Mutating a minibinder against an E2 NEDD8-conjugating enzyme

The surface our binder covers on this metazoan E2 NEDD8-conjugating enzyme consists of a helix near the N-terminus, the stretch leading into it, and two loops from later in the chain. Its hydrophobic side chains lie among charged ones, mostly basic. The binder is a helical protein of 63 residues. All the structures and changes in binding here come from computation, with nothing measured.

Target sequence: MITLSQRLKKQQEDRSSNTNRISIRDKLLIKESQEMAQLLPSNCSVFYENENDLSKFILTVRPTEGLWEGGTFRFAINVTEEYNMVPPTVRCLTRLWHPNITEVGEVCLSLLRQHSMDGLGWSPIRRLNDVVWGLHALFTDLLNFDDPLNIEASDMYRNSKEEFRMKVNEYVMLYAKD

Starting binder: SMTEEDKKELKELGKEFAVYMKEEYGEEVDEMTEEELDKQFFYYLRLNDYPILALFQFELMQQ

Here is the predicted structure of the unmutated complex.
Amino acid sequence: MITLSQRLKKQQEDRSSNTNRISIRDKLLIKESQEMAQLLPSNCSVFYENENDLSKFILTVRPTEGLWEGGTFRFAINVTEEYNMVPPTVRCLTRLWHPNITEVGEVCLSLLRQHSMDGLGWSPIRRLNDVVWGLHALFTDLLNFDDPLNIEASDMYRNSKEEFRMKVNEYVMLYAKD
Amino acid sequence: SMTEEDKKELKELGKEFAVYMKEEYGEEVDEMTEEELDKQFFYYLRLNDYPILALFQFELMQQ
Repeated sequence: MITLSQRLKKQQEDRSSNTNRISIRDKLLIKESQEMAQLLPSNCSVFYENENDLSKFILTVRPTEGLWEGGTFRFAINVTEEYNMVPPTVRCLTRLWHPNITEVGEVCLSLLRQHSMDGLGWSPIRRLNDVVWGLHALFTDLLNFDDPLNIEASDMYRNSKEEFRMKVNEYVMLYAKD
Repeated sequence: SMTEEDKKELKELGKEFAVYMKEEYGEEVDEMTEEELDKQFFYYLRLNDYPILALFQFELMQQ
């Protein structure tokens, strides 16, 4: 089986010897996919349903510490045609209790906010690796406490850390065990 | 803000980009709009990790 790195390198070499042209954007996507694979956190993995389409993949995060420890959380990531000007879309496929992820899978991550006025949002120089590490950080740091997407979870955390911890654990046991 | 050295570097990178586009895409380049060429120039800078790209971060965030 050819590794992703070897296949990406072969695609670039084949293009230079053939008349089929690959857009600069697609060359960039190949480069960023290689970077992402090389820098992936040890508790994460990436799956491409179609190995010939690097624009759509599933990121799996398995937290090894913290409130979500022991769970398996999957995110569908779609790199749109207007990447890098527009951030990739991200949806959580695993139901969980989290202030920044709704029960239907909507994800609040500051670097994915287009047109942010605080300088923390999406910028065309951000990379897919930044998205991966941002999603990974949701399970180790509760950094975006002041603008929660799941207000009920945020309120619970503020009112009773013990009640929050118990509900997080309940959801992990119910929905995030493979 | 952009210095005179930054402006000179961008001009030189624009020439490099023009050569690259002609070699990769040939006559197709002549039919591209200025807006499309500017977008492709950004991708070119991004693909090659040119440090001057940081000057575009603020302006692009305003779109």

Each candidate is made from the best design so far, the parent, and compared with it.

We begin with Arg46Asn and Leu47Asp, in the binder's third helix. Arg46 lies against target Leu28 and Arg127 and forms a salt bridge with Glu32. Leu47 rests on target Ile24, Lys27 and Leu28, its backbone hydrogen-bonded to Lys31. The pair seems strongly unfavorable to predicted binding. No reliable pose emerges, but losing a salt bridge while putting a carboxylate on a hydrophobic patch could plausibly do this.

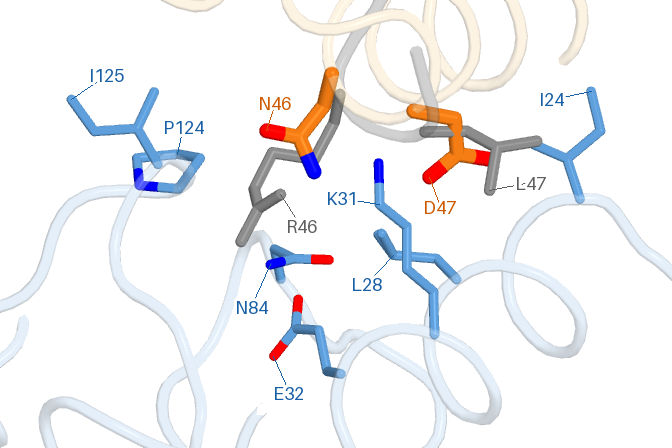
Arg46Asn and Leu47Asp overlaid on the parent's pose near target Ile24, Leu28, Lys31 and Glu32, with old side chains gray, new ones orange and target residues blue. Only one of the repeated predictions is pictured each time, with dashes for its possible hydrogen bonds; the description keeps to bonds found in a majority of the models.

The next candidate combines Glu24Ile and Tyr44Leu. Binder Glu24 pairs with target Lys27, while Tyr44 only grazes target Ile24. Binding is expected to decrease, and the binder's placement is uncertain. Isoleucine cannot keep the ion pair, though the loss of the tyrosine may matter too.

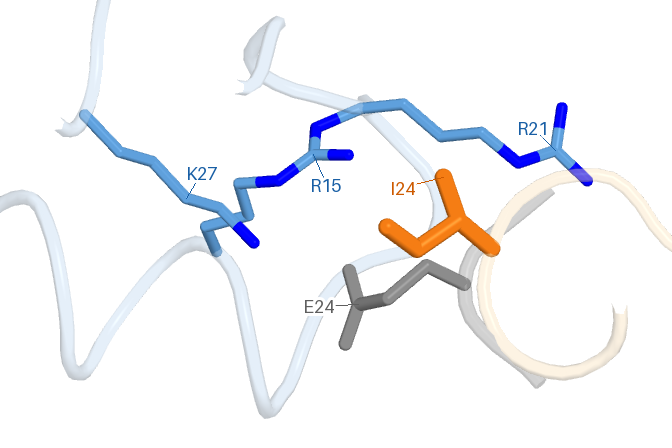
Glu24Ile overlaid on the parent's pose, with target Arg15, Arg21 and Lys27.

Leu47Glu comes with Leu53Ile, changing the leucine on the target's helix and another that touches target Ile125. These mutations should make binding much weaker. With no trustworthy pose, I can only suspect the acid, which is poorly suited to covering target Ile24 and Leu28.

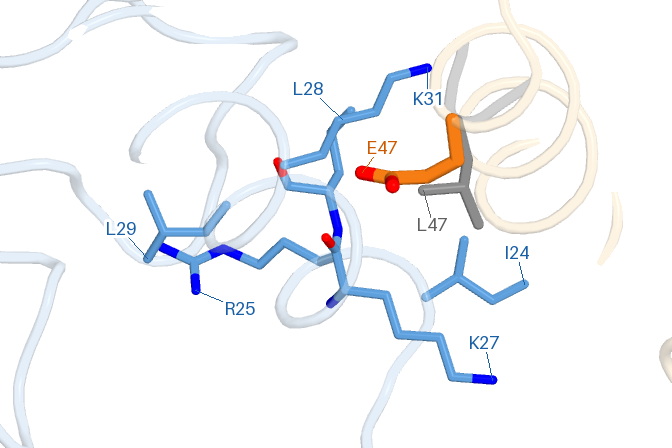
Leu47Glu overlaid on the parent's pose, with target Ile24, Lys27, Leu28 and Lys31.

Lys39Pro and Leu47Ile alter the same helix-facing leucine and a lysine that pairs with target Glu82. Together they sharply lower predicted affinity, and the pose is again unresolved. Proline removes the charge and may disrupt the binder's third helix, so we cannot tell whether isoleucine alone would be tolerated.

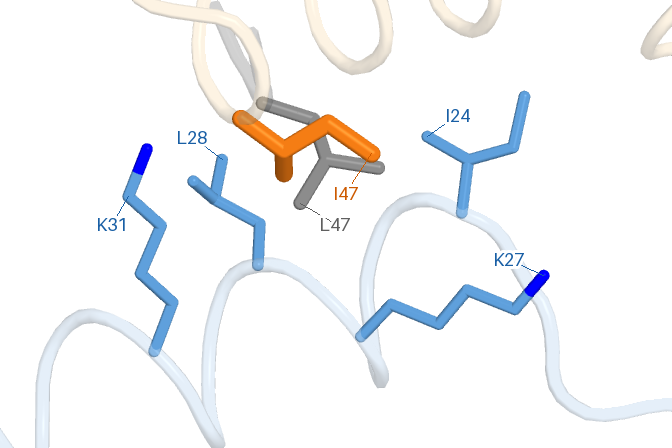
Leu47Ile overlaid on the parent's pose, with target Ile24, Lys27, Leu28 and Lys31.

Glu24Asp shortens the binder's partner for target Lys27 by one carbon. The prediction is essentially no change in binding, and we keep the starting design. The binder shifts and Asp24 still makes the salt bridge, suggesting that either acid has enough reach.

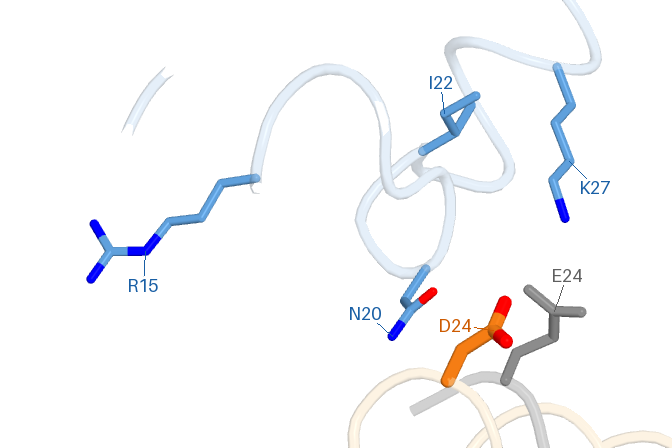
Glu24Asp with target Arg15, Asn20, Ile22 and Lys27.

Gln40Asp changes a third-helix residue that scarcely meets target Ile24. It appears strongly favorable to predicted binding, and this candidate becomes the parent. The binder resettles, with Asp40 and Met21 both against target Ile24. Meanwhile binder Glu28 loses its salt bridge to target Arg21, and Leu53 its packing on target Ile125. A shorter side chain may allow closer seating, and an acid may suit this basic neighborhood, but the contacts do not fully explain so large a gain.

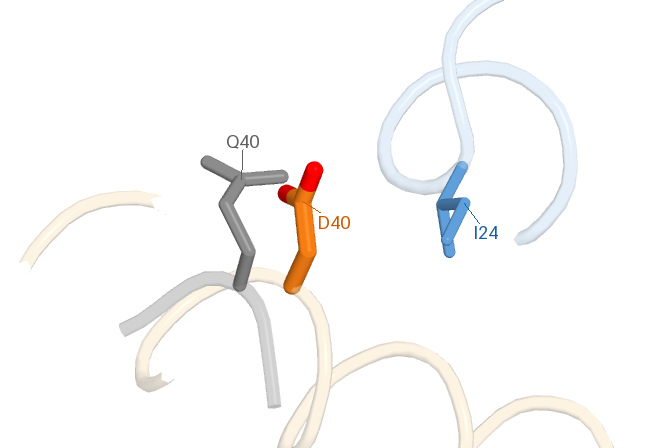
Gln40Asp with target Ile24.

Tyr25Trp enlarges a first-helix residue that now lies along target Arg21 through Ile24, hydrogen-bonding to the backbone of Ile22 and Ile24 and, through its own backbone, to Arg21. Binding is expected to fall. Tryptophan keeps only the packing on Arg21, and binder Met21 leaves target Ile24, although the Glu28 salt bridge returns. The indole probably cannot reproduce the fit of the tyrosine ring and hydroxyl.

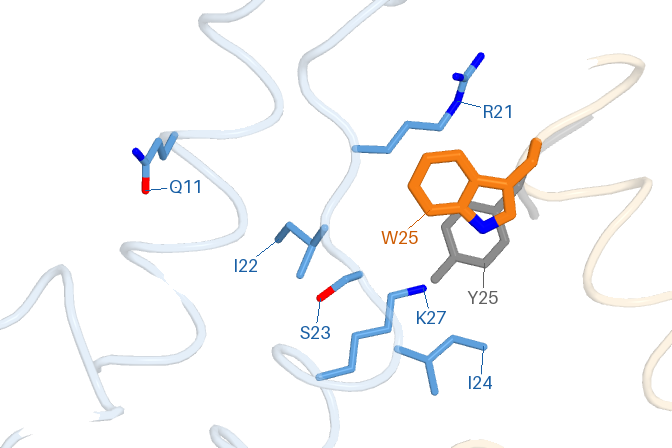
Tyr25Trp with target Arg21, Ile22, Ser23 and Ile24.

Leu53Met replaces a fourth-helix residue that now just brushes target Ile125. It should make binding weaker. Methionine does pack against Ile125, in a shifted pose, so the contacts offer no explanation.

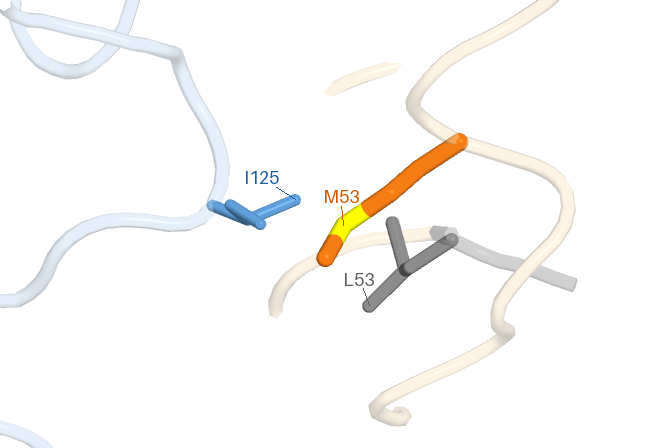
Leu53Met with target Ile125.

Now take Glu34Lys with Tyr43Trp. Binder Glu34 has no stable contact, whereas Tyr43 sits against target Ile24, Arg25 and Tyr83 and hydrogen-bonds to the Tyr83 backbone. Relative to the parent, the pair lowers predicted affinity. Yet Trp43 keeps those contacts and adds target Leu28, while binder Phe42 loses target Asn84. Lys34 makes no lasting contact. Extra positive charge may be unwelcome near a basic surface, but the two effects cannot be separated.

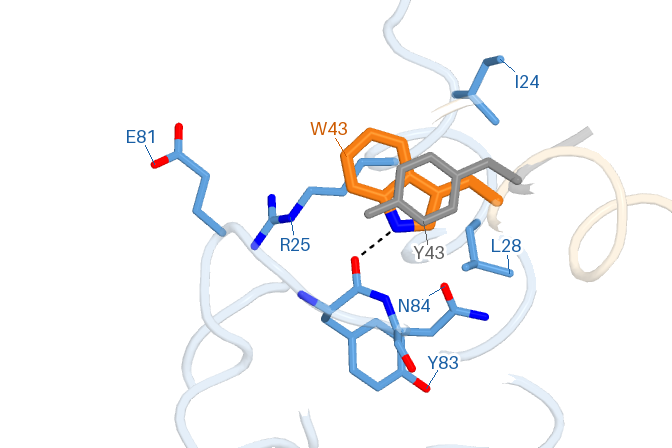
Tyr43Trp with target Ile24, Arg25, Leu28, Tyr83 and Asn84.

Tyr43Met and Gln57Leu replace that same tyrosine and a glutamine lying on target Ile125. In the prediction, binding is about unchanged, and the parent stays. Met43 retains only target Arg25, and Leu57 has no steady partner. The binder shifts, however, bringing Phe58 onto target Met85 and Pro124 and Arg46 onto target Ile125, which may make up the difference.

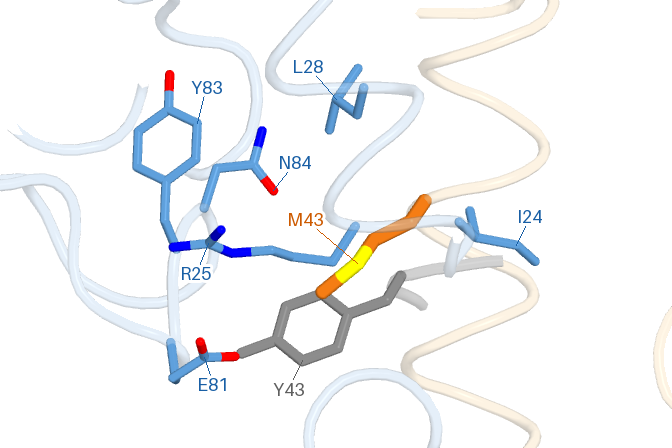
Tyr43Met with target Ile24, Arg25, Tyr83 and Asn84.

Another candidate pairs Glu9Gln, at a position without stable target contact, with Tyr43Trp, again replacing the ring against target Ile24, Arg25 and Tyr83. This combination looks highly favorable to predicted binding, and both mutations pass into the new parent. Trp43 preserves the tyrosine's interactions, reaches target Met85 and adds a hydrogen bond to Asn84, while Gln9 remains off the interface. In the shifted pose, binder Glu28 regains target Arg21 and Leu55 meets target Pro124, though Asp49 loses target Arg127. The indole may fill this site better, but it fared worse alongside Glu34Lys, so it cannot take sole credit.

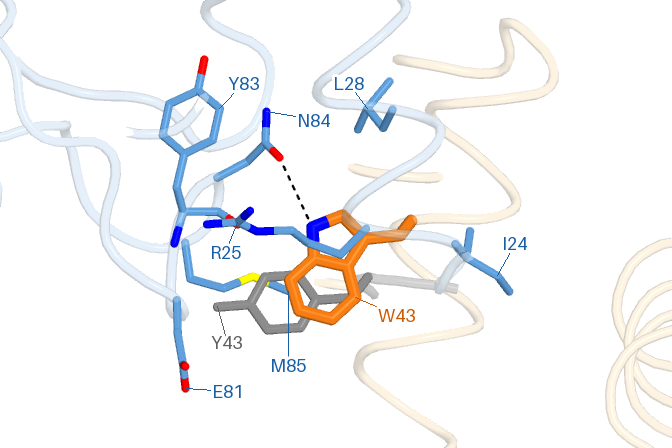
Tyr43Trp with target Ile24, Arg25, Tyr83, Asn84 and Met85.

Glu28Tyr and Leu47Phe replace the acid paired with target Arg21 and the leucine now resting on target Lys27 and Leu28. Binding is expected to drop steeply. Tyr28 finds no steady partner, and Phe47 packs on target Lys27 and Lys31, keeping its backbone hydrogen bond but losing Leu28. Either the missing ion pair or the displaced hydrophobic contact could be responsible.

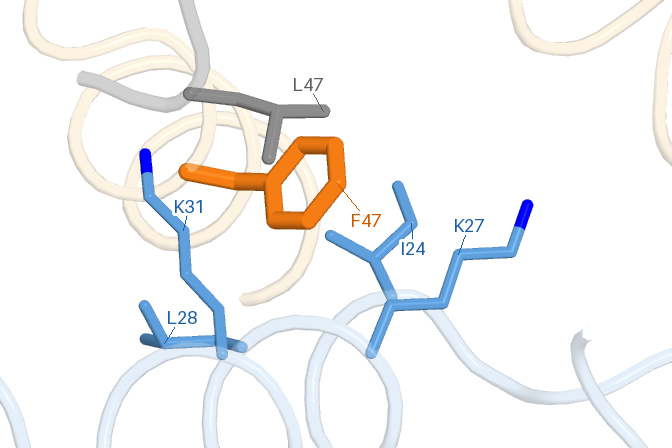
Leu47Phe with target Ile24, Lys27, Leu28 and Lys31.

Tyr25Asn with Glu28Tyr changes two binder residues that hold target Arg21, the tyrosine also gripping Ile22 and Ile24. This should make binding far weaker. Asn25 hardly reaches Arg21, Tyr28 has no stable contact, and as the pose moves, binder Trp43 loses target Met85 and Arg46 loses target Pro124 and Ile125. Releasing one edge probably unsettles the rest.

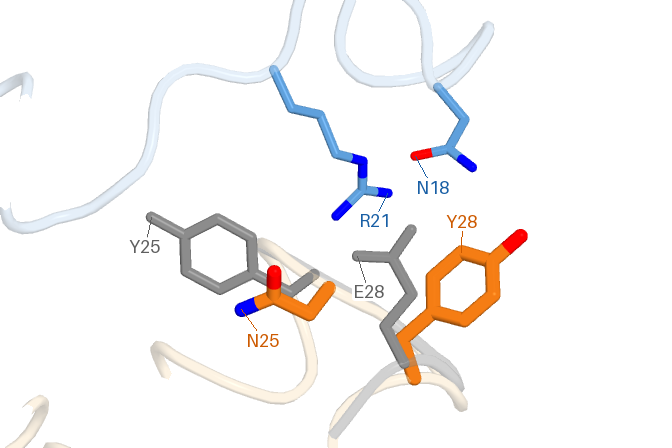
Tyr25Asn and Glu28Tyr, with the old binder overlaid on the new pose, near target Asn18 and Arg21.

Glu28Tyr alone tests the second-helix partner of target Arg21. It greatly lowers predicted affinity, enough that neither Leu47Phe nor Tyr25Asn is needed to explain the earlier losses. Tyr28 again lacks a partner, and the binder shifts. Its Tyr25 loses the hydrogen bond to target Arg21, and Phe42 leaves target Asn84 and Pro124. The acid likely helps set this pose, although Gln40Asp improved the prediction while losing the same salt bridge, so the tyrosine's bulk or the lost charge may also count.

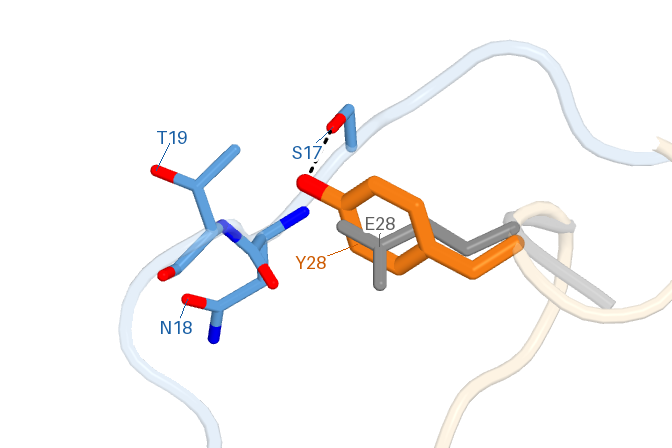
Glu28Tyr, with the old binder overlaid on the new pose, near target Ser17, Asn18 and Thr19.

Trp43Leu removes the ring spanning target Ile24, Arg25, Tyr83 and Met85. The result is a worse predicted binder. Leucine keeps Ile24 and Arg25 but loses the loop, including the hydrogen bonds to Tyr83 and Asn84, while binder Asp49 recovers target Arg127. In this parent, the indole's reach and hydrogen bonding seem useful, even though methionine was tolerated in an earlier pairing.

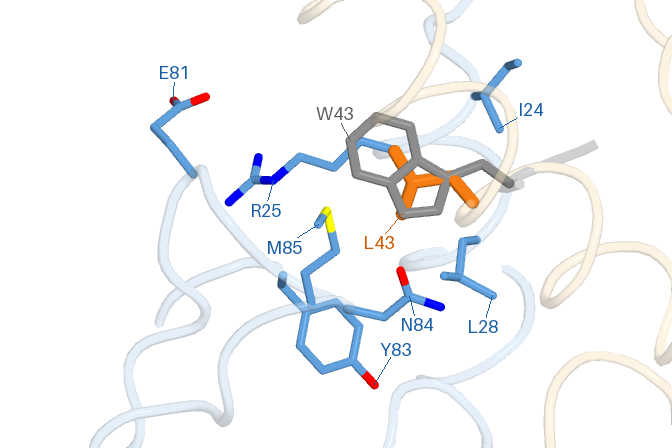
Trp43Leu with target Ile24, Arg25, Tyr83, Asn84 and Met85.

Tyr25Gln and Phe56Leu change the tyrosine on target Arg21, Ile22 and Ile24, and a phenylalanine with no steady target contact. The combination appears unfavorable to predicted binding. Gln25 only skims Arg21, Leu56 stays off the target, and binder Leu47 picks up target Ile24. Losing the tyrosine's packing and hydrogen bonds is the likely cause, as with tryptophan, though Phe56Leu could contribute.

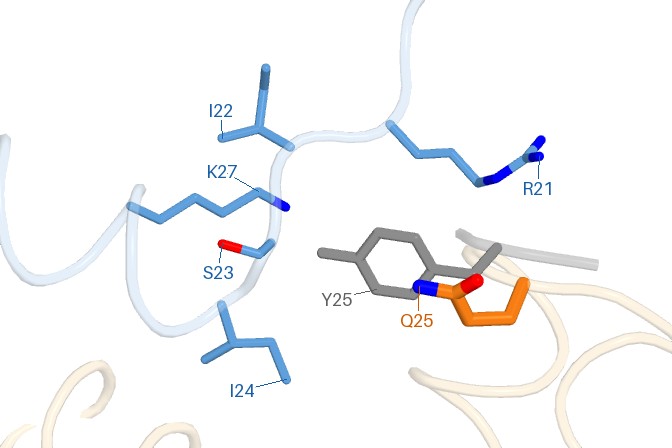
Tyr25Gln with target Arg21, Ile22, Ser23 and Ile24.

The best design overall carries Glu9Gln, Gln40Asp and Tyr43Trp. It is predicted to bind far better than the starting design, with a confidently modelled interface.

Final binder: SMTEEDKKQLKELGKEFAVYMKEEYGEEVDEMTEEELDKDFFWYLRLNDYPILALFQFELMQQ

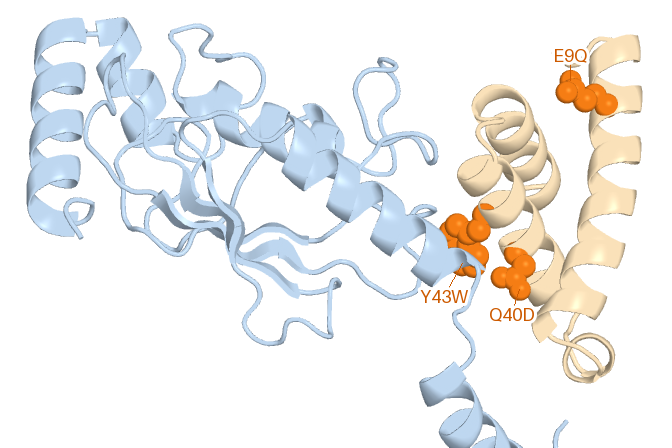
The final complex, with the target pale blue, the binder pale orange and side chains that differ from the start as orange spheres.

What the predictions favor on this target is close packing around its Ile24, bordered by complementary charges. On the binder, Tyr20, Met21, Tyr25, Asp40 and Trp43 all converge there. Position 25 prefers tyrosine, which also hydrogen-bonds to the target backbone, and position 40 prefers aspartate to glutamine. Position 43 does best with tryptophan bridging the target's helix and its Tyr83 to Met85 loop, though that depends on the accompanying mutations. Binder Leu47 covers target Leu28, while Phe42, Pro51, Leu55 and Phe58 provide nonpolar cover for target Met85, Pro124 and Ile125.

Around the rim, the models support glutamate at binder position 28 for target Arg21 and either acid at 24 for target Lys27. Binder Asp49, Lys39 and Arg46 pair with target Lys31, Glu82 and Glu32 respectively, although none is tested alone. The clearest things to avoid are tyrosine at 28, tryptophan at 25, leucine at 43 and methionine at 53. Acids at 47, proline at 39 and polar amides at 25 also look risky, on evidence from paired mutations only. An added contact does not by itself promise tighter predicted binding, so judge each mutation by how the whole binder settles.